# Side-chain swaps in a minibinder for a Vibrio DUF3024 protein

The surface covered on the target, a DUF3024 domain-containing protein from Vibrio, spanned a partly hydrophobic helical segment, strands bearing aromatic side chains, and loops rich in acidic residues. Every structure and binding outcome described here was computed, not measured.

Target sequence: MSNSKPYYIYMASRCAINDFEVIGLEPMIVEFIRFGVTMSLVSLLQKQVETRAEAICRHRNQSMPTELGKADFESILNGVIFFNQHYLLDSSHFDYTSPVAKVYWDETAQSWLLFMIDDQNDEQWLAYPYLSQSQDLTAIMREIDKDPKDLFW

Starting binder, 63 residues: VSPISDERLARILARNIRRYSRRFERERGDPDGSEEYIRALLAAINRMEALLRRVERRIRARQ

Structure prediction before any mutation:
């Protein structure tokens, strides 16, 4: 006669003993895993948008005259802001910066939002009407780089 | 990389000169305005105007 009953009793006893503790811990463990996965995904999205922003700025600075300023970006929470930066010839730091575009990850929409500066108020962000949001970051960055409507740079 | 056309470059320069000129007038009228910042805005405007004049000459030379 097999002694599989002690094994089943042991498994059942472990479940019964651990049910009080494990039930309380299992929801917390799942919550920690879900939180950790969420933080990792947000970090990957942030690294992706920063890498693309750097490439855009590099491309523009290689192809545009310096009189239009130096393209650069700043990281923000869940995105980036693009700038033009201007120097005085006799200065070693930026003398004037102007905002160009904002790219922001919207968790609710699960998409990238694209903003432009209001030409009449250079402190006001407006949704970019020709591509205000997309899940495709490449499309967002191509729109900023090509600037087909002359609304960003 | 294809260079920007002279016609597009001229539009962009004119737009930026307009934007920076508005900012310059605002800052110059502000009693708390920074002299260094105001000079930087004017220098940027002057550089863009000089480039715009060169671009406009290029466009005319092709016509």
């Amino acid at each position: 006669m097999s002694n599989s009953k002690p094994y089943y009793i042991y498994m059942a006893s472990r479940c019964a003993i651990n049910d009080f503790e494990v039930i309380g811990l299992e929801p917390m463990i799942v919550e920690f895993i879900r939180f950790g996965v969420t933080m990792s995904l947000v970090s990957l999205l942030q690294k992706q948008v920063e890498t693309r922003a750097e490439a855009i700025c590099r491309h523009r600075n290689q192809s545009m005259p310096t009189e239009l300023g130096k393209a650069d970006f700043e990281s923000i929470l869940n995105g980036v802001i693009f700038f033009n930066q201007h120097y005085l010839l006799d200065s070693s730091h930026f003398d004037y910066t102007s905002p160009v575009a904002k790219v922001y990850w919207d968790e609710t929409a699960q998409s990238w939002l694209l903003f432009m500066i209001d030409d009449q108020n250079d402190e006001q962000w407006l949704a970019y009407p020709y591509l205000s949001q997309s899940q495709d970051l490449t499309a967002i960055m191509r729109e900023i780089d090509k600037d087909p409507k002359d609304l960003f740079w | 990389v294809s260079p920007i056309s002279d016609e597009r470059l001229a539009r962009i320069l004119a737009r930026n000169i307009r934007r920076y000129s508005r900012r310059f007038e605002r800052e110059r009228g502000d009693p708390d305005g920074s002299e260094e910042y105001i000079r930087a805005l004017l220098a940027a405007i002057n550089r863009m105007e000089a480039l715009l004049r060169r671009v406009e000459r290029r466009i005319r030379a092709r016509q």

The binder lay across this surface with two helices. The first set I12 and L13 against target L68, Y20 against the strands, and arginines beside target D122 and D150. The second brought Y37 and L41 to target Y96 and R54 to target E67. Each design was made from the running best and compared with it.

## Y37I

Introduced into the starting binder, Y37I produced a loss in predicted binding. The tyrosine, on the second helix, had rested against target Y96, and with isoleucine the binder could not be placed reliably. A shorter, branched side chain probably could not replace the broad contact between aromatic residues.

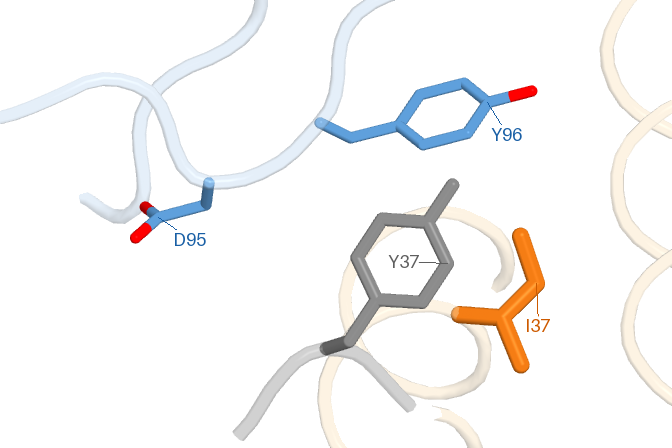
Y37I overlaid on the earlier pose, with the old side chain in gray, the new one in orange, and target D95 and Y96 in blue. These views use one predicted model apiece and draw its polar contacts as dashes; the text goes by what most predictions agree on, which may be fewer bonds.

## R18Y

The takeaway for R18Y was that modelled binding deteriorated. R18, on the binder's first helix, had no steady partner, yet tyrosine left the docking uncertain. Losing a positive charge near an acidic surface may have mattered, though no direct contact explained the result.

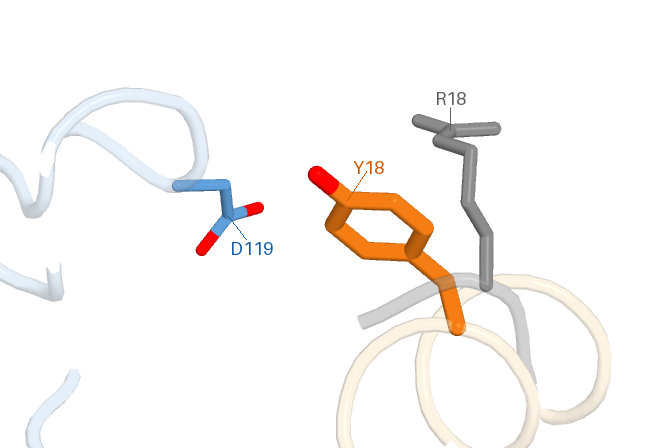
R18Y, shown with target D119.

## R18I

With R18I, predicted binding went down. This swap replaced the same unpaired arginine with an aliphatic side chain, and again no dependable complex emerged. The trouble therefore seemed to extend beyond tyrosine's ring.

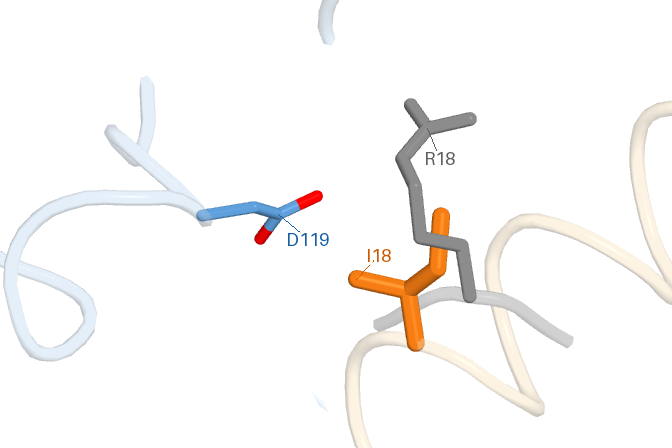
R18I, shown with target D119.

## E36R

The affinity prediction for E36R was a steep decline from the running best. E36, on the binder's second helix, had made no lasting target contact, and the variant had no clear placement, so contacts offered no explanation. The charge reversal might have disturbed interactions within the arginine-rich binder.

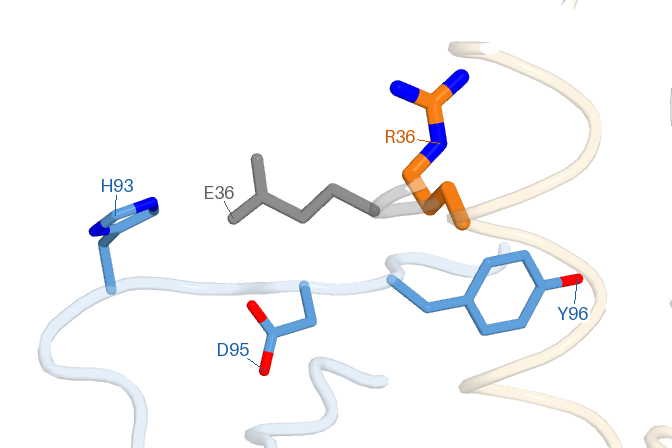
E36R overlaid on the earlier pose, with target H93, D95 and Y96.

## R18H

Placed in the running best, R18H produced a loss in computed binding. Histidine, shorter than the unpaired arginine and mostly neutral, also left the complex unresolved. Every replacement tried here removed a full positive charge, consistent with a role for long-range attraction, although arginine's preference for helices could also have contributed.

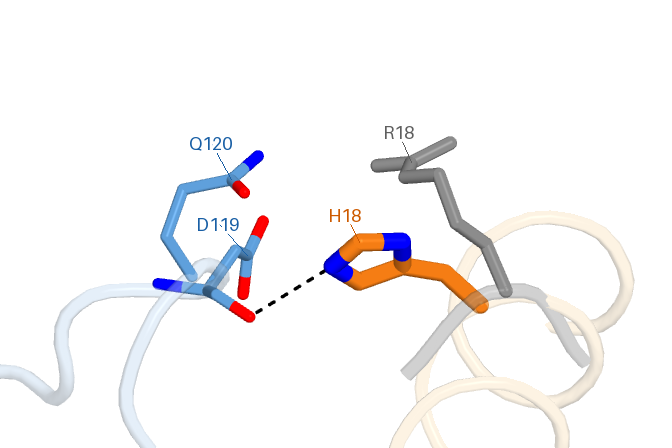
R18H, shown with target D119 and Q120.

## R22Y

For R22Y, the takeaway was that predicted binding deteriorated, leaving the starting binder as the running best. R22, on the first helix, had only grazed target D119 and Q120, and tyrosine gave no trustworthy arrangement. A flexible cation plausibly suited this acidic loop better than a neutral ring.

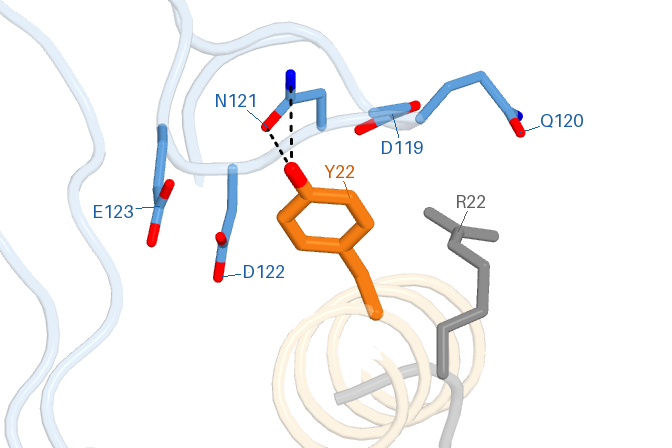
R22Y, shown with the target loop from D119 to E123.

## R15F

What happened with R15F was that predicted binding went up, and the swap was carried forward. R15, on the binder's first helix, had hydrogen-bonded to the backbone of target L151 and W153 and leaned on L151. Phenylalanine lay against target D150 instead, while binder R26 lost its salt bridge to target D122. The ring may have covered this loop at a lower cost in shed water than arginine, outweighing the lost polar contacts.

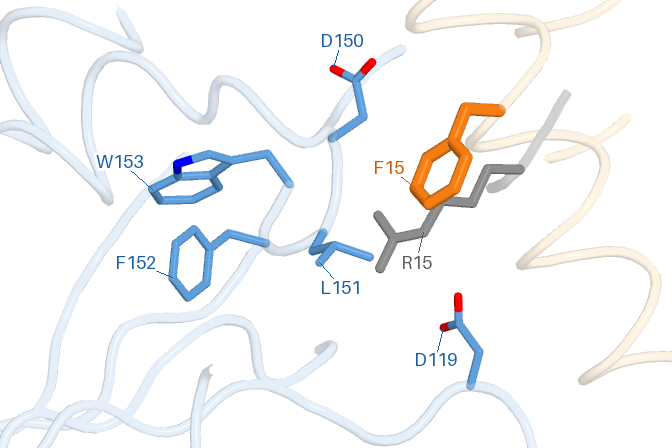
R15F, shown with target D119, D150, L151, F152 and W153.

## R22K

Expected affinity for R22K declined from the running best. Arginine at this first-helix position had brushed target D119, whereas lysine brushed target Q120. Binder R26 regained its salt bridge to target D122, without rescuing the design. Since lysine kept the charge, arginine's reach or its broad guanidinium group probably mattered too.

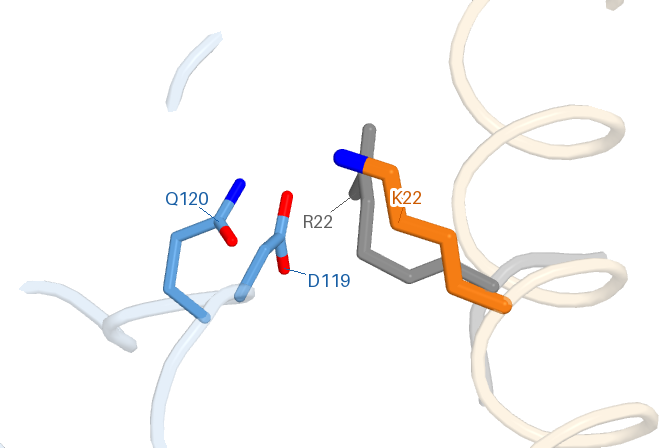
R22K, shown with target D119 and Q120.

## E27R

Added to the running best, E27R produced a large gain in predicted binding and was kept alongside R15F. The glutamate, on the binder's first helix, had lacked a steady partner, whereas arginine formed salt bridges with target D122 and E123. The swap likely turned repulsion from the acidic loop into attraction.

Elsewhere, binder R26, A43 and A44 came to rest against target Q120, L88 and H86, respectively, while binder R19 lost a salt bridge to target D119.

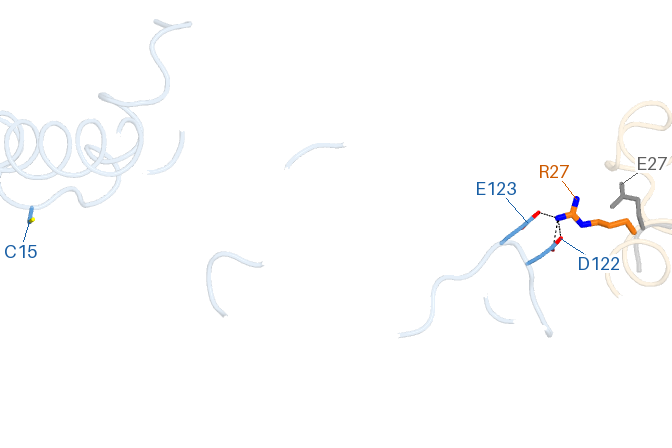
E27R, shown with target C15, D122 and E123.

## A44L

The takeaway for A44L was that computed binding deteriorated. Alanine, on the binder's second helix, had touched target H86, and leucine reached target L88 and Y96 as well. Binder Y20 also gained contact with target S98. Salt bridges shifted, however: binder R19 and R23 paired with target D119, while binder R22 lost that partner and R23 left target D122. The added bulk may have nudged the binder out of a better fit along the acidic loop.

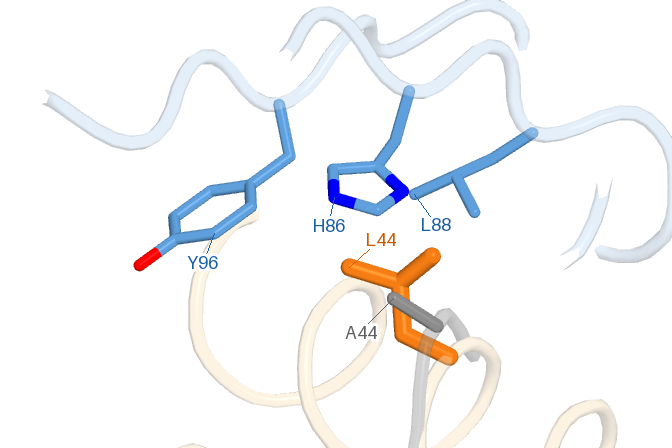
A44L, shown with target H86, L88 and Y96.

## R47K

With R47K, modelled binding went down sharply. R47, on the binder's second helix, had hydrogen-bonded to target T66 and the backbone of target Y87 while lying against target E67. Lysine yielded no reliable complex. Its single amine presumably could not span the partners that arginine had joined.

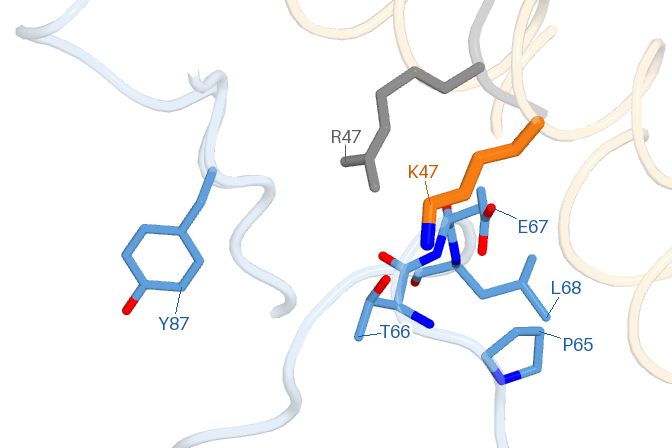
R47K overlaid on the earlier pose, with target P65 through L68 and Y87.

## V1W

The affinity forecast for V1W was a large decline from the running best. Valine, at the tip of the binder's opening loop, had sat against target Q62, and tryptophan left the binder's position in doubt. The large ring may have been hard to accommodate, though that small contact hardly explained so great a loss.

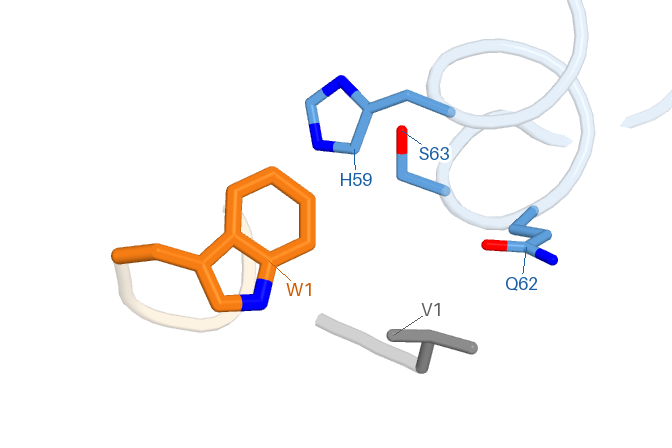
V1W overlaid on the earlier pose, with target H59, Q62 and S63.

## V1D

Introduced into the running best, V1D produced no net change in predicted binding and was not kept. Aspartate gave up the contact with target Q62 and found no stable substitute. Binder Y20 gained packing and a hydrogen bond with target S98, while binder A43 parted from target L88. Valine's contact thus appeared dispensable, suggesting that tryptophan had brought a problem of its own.

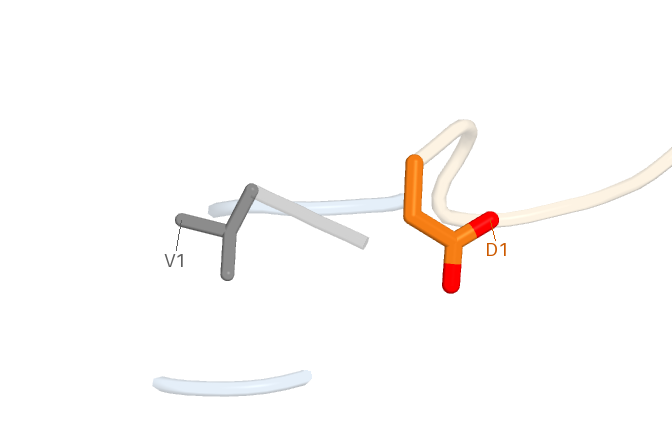
V1D, with the old binder overlaid on the new pose and no target residue near enough to draw.

## R47M

For R47M, the takeaway was that expected binding deteriorated badly. Methionine kept a long side chain but could not donate arginine's hydrogen bonds to target T66 and Y87, and no convincing docking was found. Taken with lysine, this suggested that neither charge nor length alone sufficed.

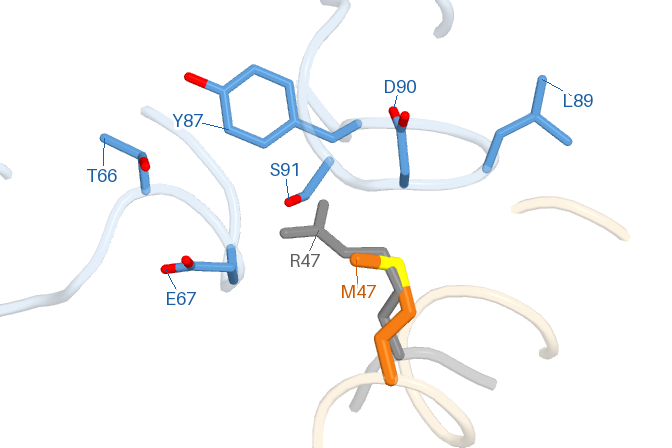
R47M, shown with target T66, E67, Y87 and L89 through S91.

## N16A

What happened with N16A was that predicted binding fell a long way. In the running best, this first-helix asparagine had nestled against target L68, and with alanine the complex became uncertain. Trimming it to a methyl group probably left a gap at the interface.

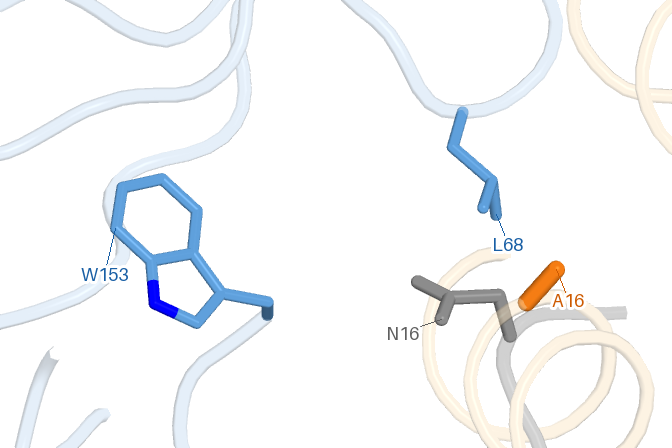
N16A overlaid on the earlier pose, with target L68 and W153.

## N16Q

Predicted affinity for N16Q improved over the running best, and the swap was kept. Glutamine preserved the contact with target L68, hydrogen-bonded to its backbone and reached target W153. The extra methylene apparently carried the amide far enough to fill the site. Binder I12, Y20 and A40 also gained contacts with target M64, S98 and D95, respectively, while binder V1 left target Q62.

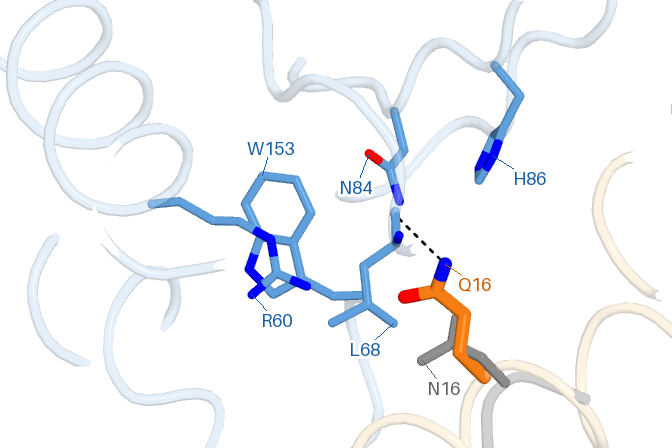
N16Q, shown with target R60, L68, N84, H86 and W153.

## R15F+N16Q+E27R

The best design overall carried R15F+N16Q+E27R. Its predicted binding was far better than that of the starting binder, and its interface was modelled with confidence.

Final sequence: VSPISDERLARILAFQIRRYSRRFERRRGDPDGSEEYIRALLAAINRMEALLRRVERRIRARQ

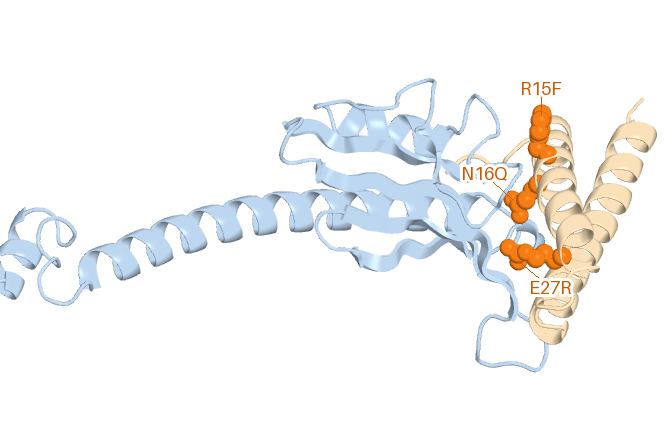
The final complex, with the target in pale blue, the binder in pale orange and the R15F+N16Q+E27R side chains as orange spheres.

On the binder's first helix, the predictions favored phenylalanine at 15 against target D150, glutamine at 16 against target L68 and W153, and arginines at 22 and 27 facing the acidic loop from target D119 to E123. On the second, they favored tyrosine at 37 against target Y96, a small residue at 44 beside target H86, and arginine at 47 beside target E67. Binder I4, L9, I12, L13 and L51 covered the target's M64 to L68 stretch, binder Y20 lay on the strands, and binder R11, R23 and R54 supplied salt bridges, though none of these was varied.

The predictions argued against replacing arginine at binder positions 18, 22 or 47, even with lysine at the latter two. They also disfavored shrinking 16 or 37, putting leucine at 44 or tryptophan at 1, and adding positive charge indiscriminately: glutamate to arginine helped greatly at 27, where acidic partners were within reach, and hurt greatly at 36.